The target is a DUF7041 domain-containing protein from Arachnida.

Target sequence: MTGEEKVVPITTNPSINDDSCPAVARVSFKAPLFWRQNPTLYFAQIESQFAIAGITKDETKYHHVVAAIETDVIAQVSDIILNPPEELKYEALKERLIEQFADSETHRLKLLLQEL

Starting nanobody (VHH) sequence: QVQLVESGGGLVQAGGSLRLSCAASGSIGSFNIRGWYRQAPGKERELVAAIFNLGTTYYADSVKGRFTISRDNAKNTVYLQMNSLKPEDTAVYYCNFILYIRRGGRYRRDTYWGKGTPVTVSS

This is the structural model for those sequences.
Amino acid sequence: MTGEEKVVPITTNPSINDDSCPAVARVSFKAPLFWRQNPTLYFAQIESQFAIAGITKDETKYHHVVAAIETDVIAQVSDIILNPPEELKYEALKERLIEQFADSETHRLKLLLQEL
Amino acid sequence: QVQLVESGGGLVQAGGSLRLSCAASGSIGSFNIRGWYRQAPGKERELVAAIFNLGTTYYADSVKGRFTISRDNAKNTVYLQMNSLKPEDTAVYYCNFILYIRRGGRYRRDTYWGKGTPVTVSS
Repeated sequence: MTGEEKVVPITTNPSINDDSCPAVARVSFKAPLFWRQNPTLYFAQIESQFAIAGITKDETKYHHVVAAIETDVIAQVSDIILNPPEELKYEALKERLIEQFADSETHRLKLLLQEL
Repeated sequence: QVQLVESGGGLVQAGGSLRLSCAASGSIGSFNIRGWYRQAPGKERELVAAIFNLGTTYYADSVKGRFTISRDNAKNTVYLQMNSLKPEDTAVYYCNFILYIRRGGRYRRDTYWGKGTPVTVSS
């Protein structure tokens, strides 16, 4: 029995709270920590991971990203976290994180140019 | 204060096209999210399309490939080009603008709605 198929992982809980839905074990998904140095690449990566995990709902994606953000980053997007839009929560957070941290690449480029 | 004024609705035959406009009056700066909702009789209001500050767009599955959202930032205006219209697109269309602002050290979300422009698509 055990060992012929993937053993049910200790972390297999459906992304929906499935009190009423007994049947399907889901692969546990944990978003990588947000990478402020290249937010565009971070979102390209995590969207691929969402696709692999079958995560399609905007609100579910939003909660995964919020859980992957460290405290100092949350403080910089607190307006969206505390008062999210009714729709498109993930897309709004994604746009804000990209806007807020795009200057990290510009700052790094400036530092590299100074070191020439 | 900010007021949103929709225009461009009306009656059209199935397969036809309409272009909706929504202009914001008042000077309040850039809006973060601009979009269109619709509400058919007896139905809940649903998001149709949205455009973000960076130009990213969203479309409901029911309109993807037929509708195009665009903007003119100089005029504080958003447009919805609706092509290949179907009777199920019949609804009142509302524009919705969302602004996230910081005022006096506080963050808040200001949400603005238009009064709606009816669209009827006859079969």

All structures and binding changes here are computed rather than measured, reflecting how a structure prediction model rates each variant's interface.

The first step mutates Y to W at position 100, in the binder's CDR3, and ranks higher. Tryptophan keeps tyrosine's packing against target D79 and I80 and its hydrogen bond to the N83 backbone. It also reaches target P85, although binder R109 stops packing on N83. The larger ring probably covers this patch more fully. This variant becomes the parent, the best design so far, on which further mutations are made.

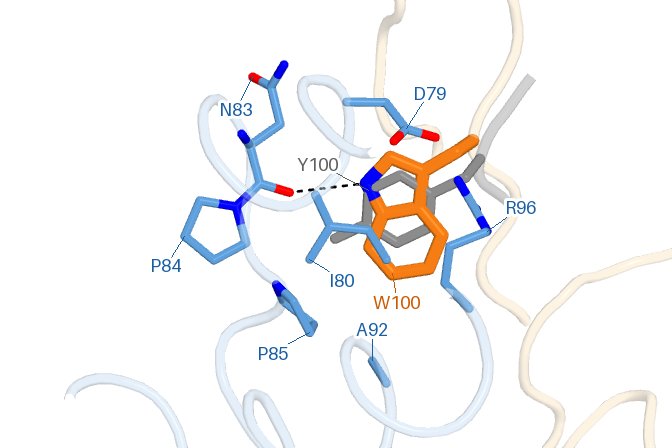
Y to W at position 100, with the old side chain gray, the new one orange, and target residues including D79, I80, N83 and P85 blue. Dashes in these pictures mark polar contacts in a single prediction; the text follows the consensus of the predictions, so the two can differ.

Changing Y to L at position 107 and R to F at position 109, both in CDR3, is predicted to diminish binding greatly. In the parent, Y107 contacts target D79 and N83, while R109 lies against target P84 and P85. The variant cannot be placed reliably, and neither mutation can be blamed alone.

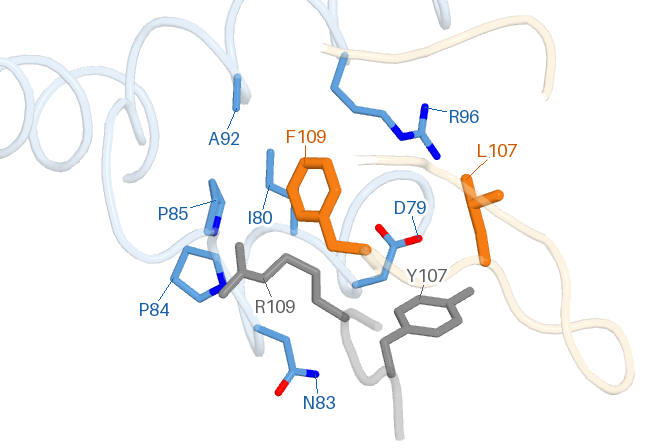
Y to L at position 107 and R to F at position 109, near target D79, N83, P84 and P85.

In CDR1, F to Y at position 31 ranks lower. The phenylalanine has no consistent contact, whereas tyrosine packs against target R96 and E99. These added contacts do not explain the loss, and the parent stays.

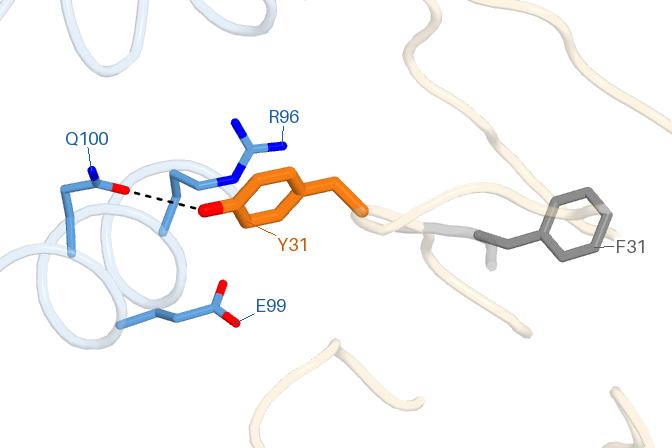
F to Y at position 31 near target R96 and E99, with the parent overlaid on the new pose.

Pairing N to S at position 32 (CDR1) with L to I at position 54 (CDR2) is predicted to be deleterious. Either residue at 32 only grazes target E95 and R96. Isoleucine keeps the packing on target E95 and E99 and adds I98, but loses the backbone hydrogen bond to E95. Branching closer to the main chain may disturb that bond, though this mutation is not tested alone.

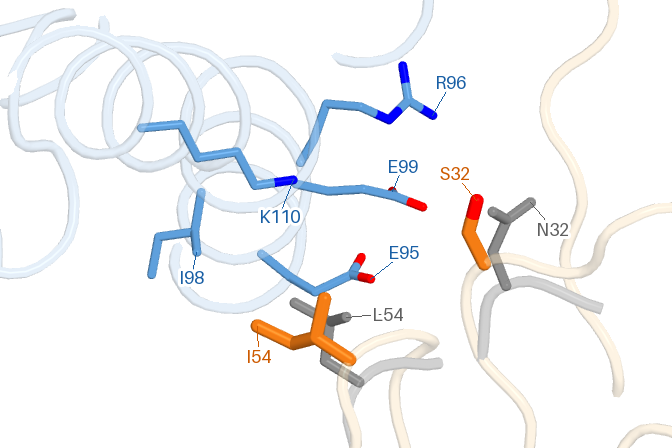
N to S at position 32 and L to I at position 54, with target E95, R96, I98 and E99.

With F to H at position 52 (CDR2) and R to M at position 109, the design ranks far lower. The parent's F52 rests on target L88, E91, A92 and E95, and its R109 on P84 and P85. No dependable pose emerges. Polar histidine may suit that partly nonpolar patch poorly, but losing arginine could matter as much.

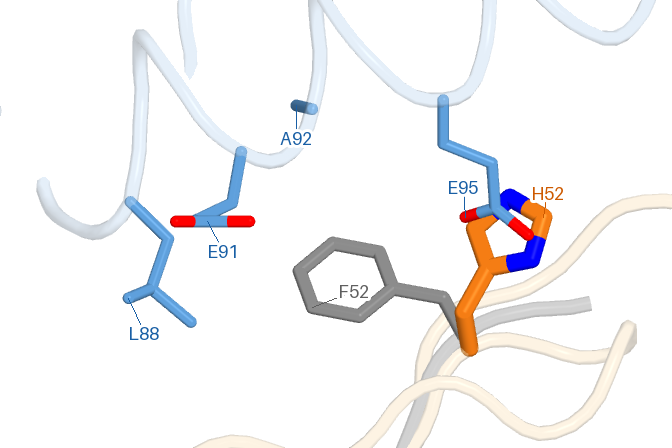
F to H at position 52, overlaid on the parent's pose beside target L88, E91, A92 and E95.

Mutating I to E at position 98, in CDR3, is predicted to boost binding and is carried forward. Isoleucine only brushes target P85, and glutamate makes no stable contact. The pose shifts, however: binder W100 leaves target D79, I80 and N83 for A92, E95 and R96. The benefit therefore seems indirect, perhaps arising from how the loop sits.

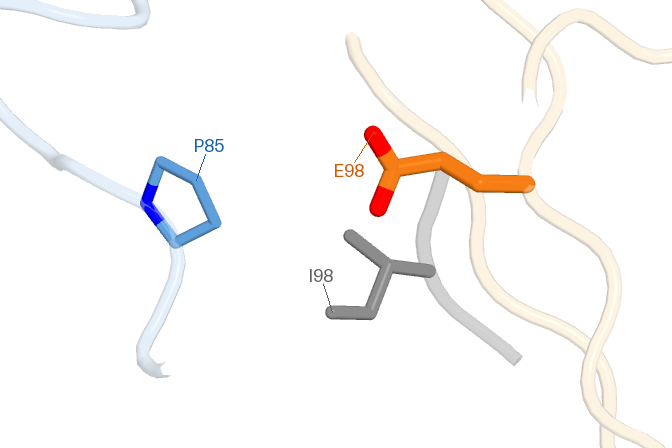
I to E at position 98, with target P85.

N to Y at position 53, in CDR2, is predicted to bind much more weakly. Asparagine hydrogen-bonds to target E99 and, through its backbone, to E95. The tyrosine variant has no trustworthy placement, suggesting that a bulky ring fits badly so close to this helix.

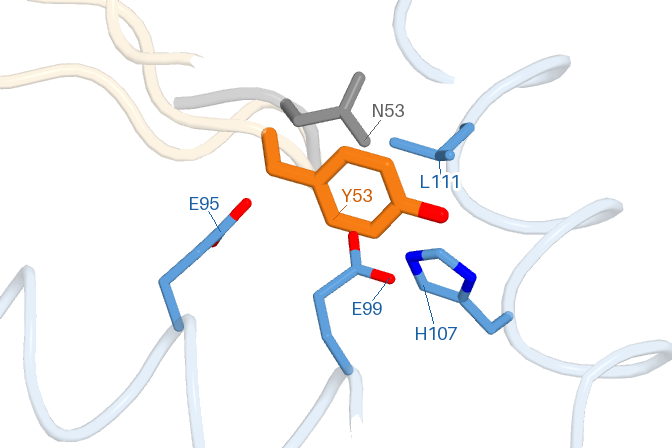
N to Y at position 53, overlaid on the parent's pose near target E95 and E99.

The next step, R to G at position 102 in CDR3, ranks far lower. Arginine's hydrogen bond to target Q100 disappears, and glycine offers no lasting contact in its place. Glycine's flexibility may also loosen the loop.

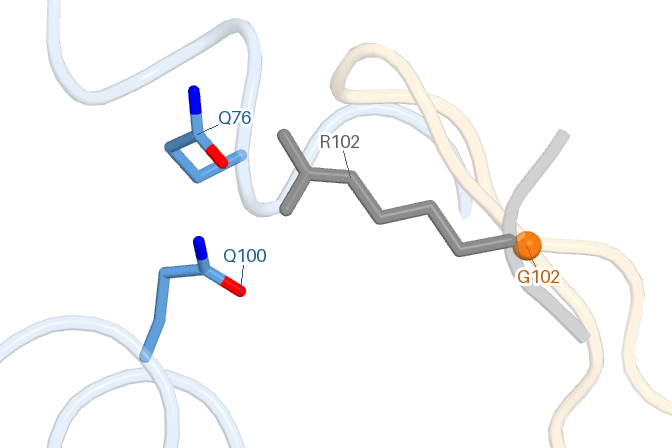
R to G at position 102, with target Q76 and Q100.

Changing W to Q at position 100 is predicted to diminish binding. Tryptophan's packing on target A92, E95 and R96 gives way to hydrogen bonds with R96 and E99, and binder R45 gains a salt bridge to target E86. Such polar contacts compete with water and apparently do not make up for a broad ring.

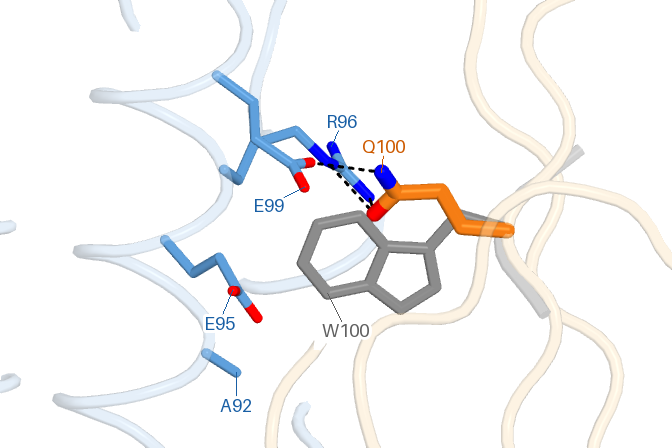
W to Q at position 100, with target A92, E95, R96 and E99.

Together, Y to F at position 58 (CDR2) and R to T at position 102 are predicted to be strongly deleterious. The parent's Y58 leans on target L88, and its R102 bonds to target Q100. The variant's pose is uncertain. Losing arginine could account for this, as the glycine result suggests, so the value of the tyrosine hydroxyl remains unknown.

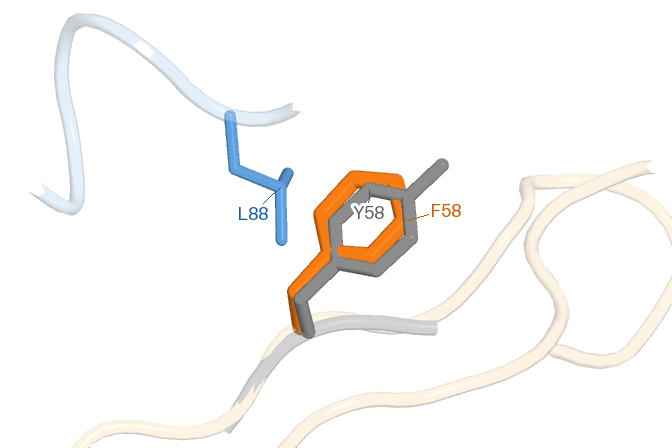
Y to F at position 58, beside target L88.

A variant with N to I at position 53 and Y to R at position 107 ranks far lower. It gives up the asparagine that bonds to target E99 and the tyrosine that packs on target Q76 and R96 and bonds to Q100. Crowding at 53 or charge repulsion from target R96 is plausible, but there is no reliable pose to check.

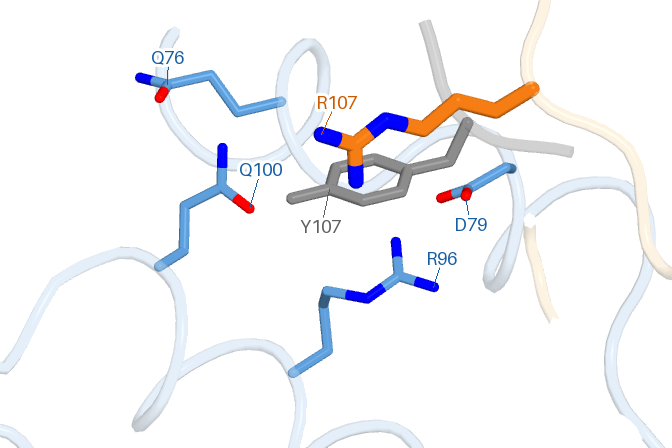
Y to R at position 107, with target Q76, D79, R96 and Q100.

Mutating G to W at position 105 and R to Y at position 109, both in CDR3, is predicted to diminish binding sharply. Binder G105 scarcely meets target A75. R109, despite lying near the like charge of target R96, forms a salt bridge with D79 and hydrogen bonds to the D79 and N83 backbones. The variant finds no convincing pose, possibly because of the lost charge or added bulk.

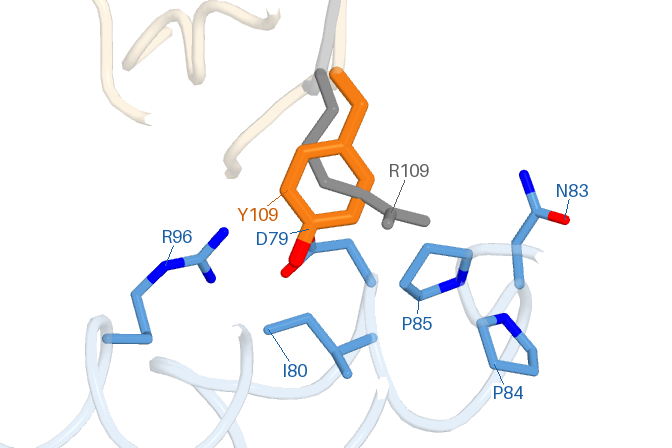
R to Y at position 109, overlaid on the parent's pose near target D79, N83 and R96.

Reverting W to Y at position 100 ranks far lower. The pose shifts, moving the ring from target A92, E95 and R96 to D79 and the N83 backbone. Binder F52 and R109 gain some packing, but R102 and Y107 lose their hydrogen bonds to target Q100, and Y107 leaves target R96. Tryptophan appears to support the arrangement of the wider loop, and it stays.

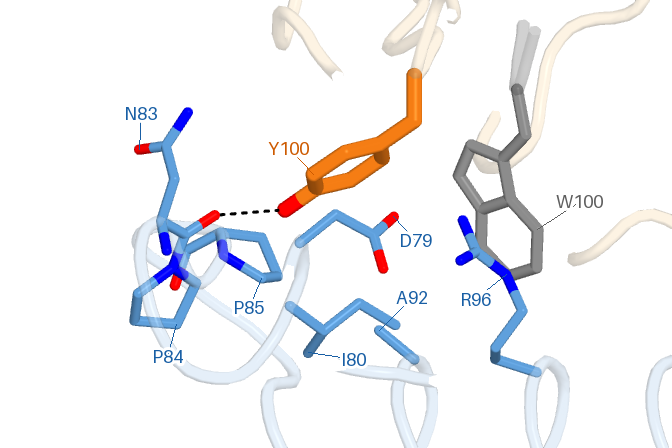
W to Y at position 100, with target D79, N83, A92 and R96.

Combining F to L at position 52 with Y to P at position 107 is predicted to be beneficial, giving a new parent. Leucine keeps target E91 and E95 and trades L88 for A92. Proline sits against target D79, giving up tyrosine's contacts with Q76, R96 and Q100. In the shifted pose, binder I33 meets target P85 and binder T56 hydrogen-bonds to E95 through backbone and side chain, while W100 leaves target A92, E95 and R96. A smaller residue at 52 may let CDR2 settle closer, and proline may stiffen CDR3, but their effects cannot be separated.

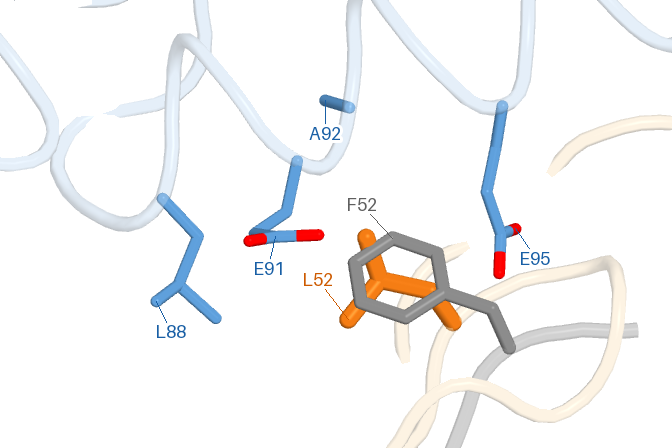
F to L at position 52, with target L88, E91, A92 and E95.

On this parent, F to Y at position 31 is predicted to be neutral and is not kept. Phenylalanine now touches target I80 and R96, whereas tyrosine retains only I80. Binder E98 and R109 gain polar contacts with target E86, while N53, L54 and P107 lose contacts with target E99, I98 and D79, respectively. These changes may cancel. The same mutation ranked lower earlier, so its effect depends on the surrounding design.

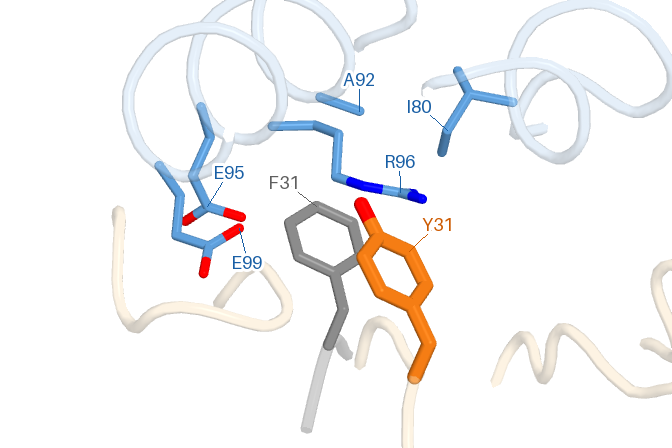
F to Y at position 31, with target I80, A92, E95 and R96.

Changing L to F at position 52 and G to Y at position 55, both in CDR2, ranks far lower. Phenylalanine regains target L88 in place of A92, and tyrosine finds no steady partner. The pose moves, bringing binder W100 onto target E95 and R96 and binder R102 to target Q76. Binder I33 loses target P85, and T56 loses its bonds to target E95. Extra bulk at either position may push CDR2 out of place.

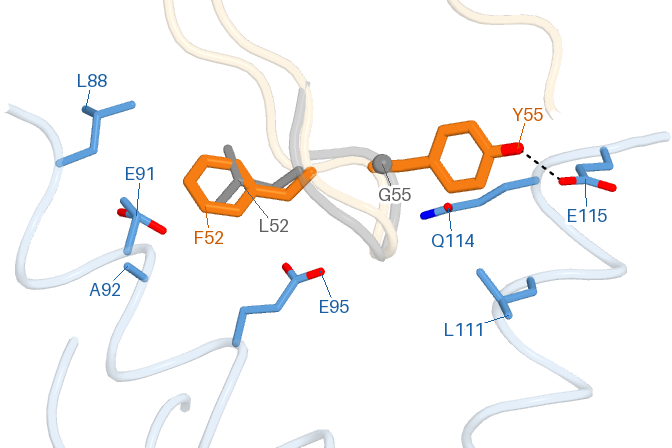
L to F at position 52 and G to Y at position 55 near target L88, E91, A92 and E95, with the parent overlaid on the new pose.

With S to G at position 30 (CDR1) and N to S at position 53, the design is predicted to bind more tightly and becomes the parent. Position 30 loses a glancing contact with target E99. Serine at 53 drops the hydrogen bond to E99 but keeps the backbone bond to E95. Binder F31 gains packing on target A92, and binder T56 on E95, suggesting that smaller side chains allow a closer fit.

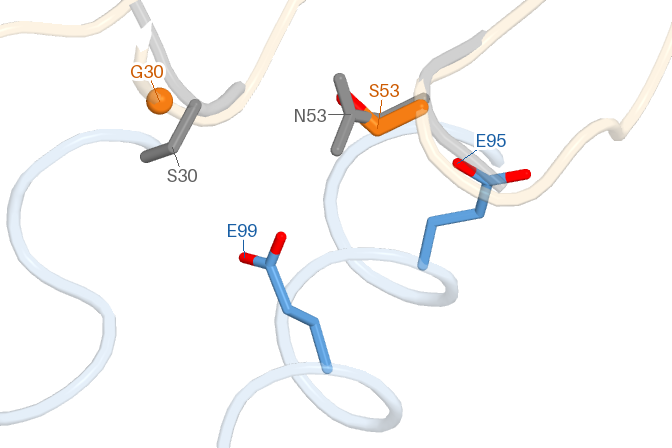
S to G at position 30 and N to S at position 53, with target E95 and E99.

G to I at position 55 is predicted to be deleterious. The backbone bond to target E95 survives, and binder T56 adds packing on target E91, so the contacts do not explain the result. This turn may need a backbone shape that glycine adopts more easily.

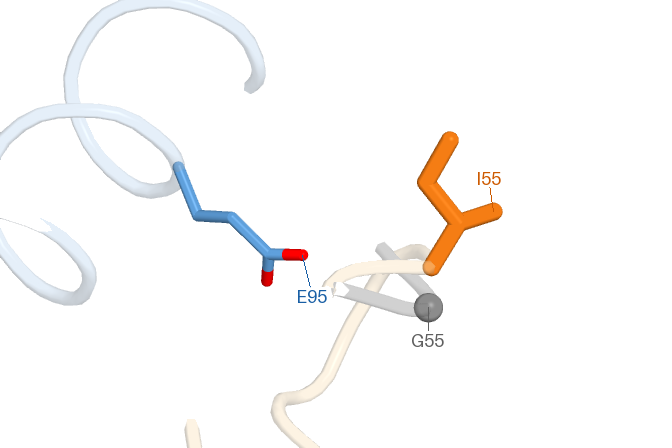
G to I at position 55, beside target E95.

Reverting S to N at position 53 ranks lower. Asparagine restores the hydrogen bond to target E99, but binder F31 loses its packing on target I80, A92 and E95. This step isolates a benefit of serine, and suggests that the neighboring packing is worth more than the extra bond.

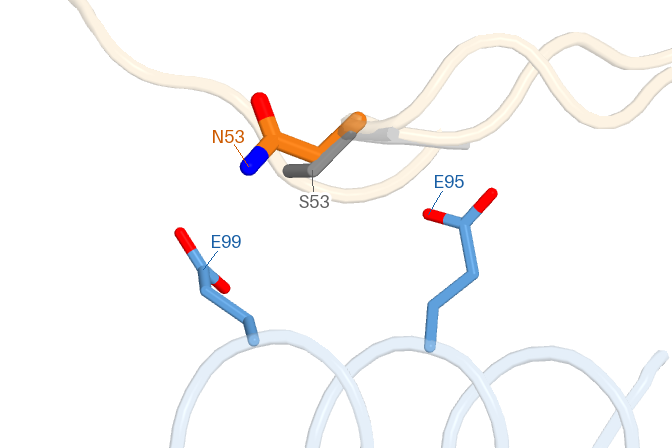
S to N at position 53, with target E95 and E99.

The best design overall carries G30, L52, S53, E98, W100 and P107. It ranks far higher than the start, and its interface is predicted with confidence.

Final sequence: QVQLVESGGGLVQAGGSLRLSCAASGSIGGFNIRGWYRQAPGKERELVAAILSLGTTYYADSVKGRFTISRDNAKNTVYLQMNSLKPEDTAVYYCNFELWIRRGGRPRRDTYWGKGTPVTVSS

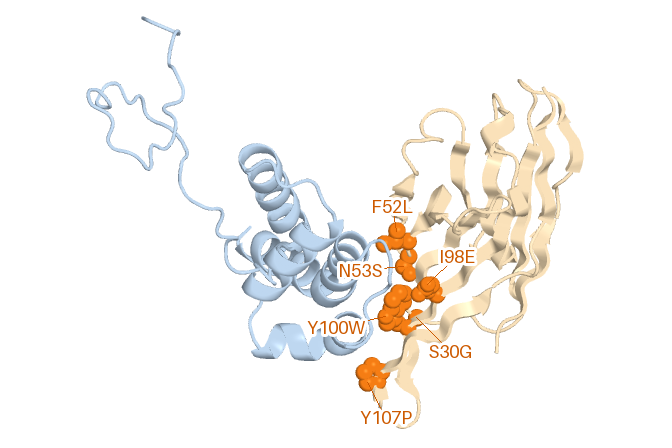
The final complex, with the target pale blue, the binder pale orange, and side chains that differ from the start as orange spheres.

The predictions favor a compact CDR2 gathered around target E95, with backbone hydrogen bonds from binder positions 53 to 56 and a side-chain bond from T56. Serine is preferred at 53 and glycine at 55, while leucines at 52 and 54 cover the target helix from E91 to E99. Nonpolar and aromatic side chains extend the interface: binder F31 on target I80, A92, E95 and R96, binder I33 on P85, and binder Y58 and framework L47 on L88.

In CDR3, the predictions favor tryptophan at 100, against target D79, I80, N83 and P85, and glutamate at 98, apparently for an indirect effect. Binder P107 meets target D79 and N83, and binder R109 meets P84 and P85, though neither position is tested alone. Every variant replacing R109 ranks far lower, as does every variant replacing R102, so both arginines are best retained. The predictions also argue against bulk at 53 or 55, smaller side chains at 100, and hydrogen bonds gained at the cost of packing.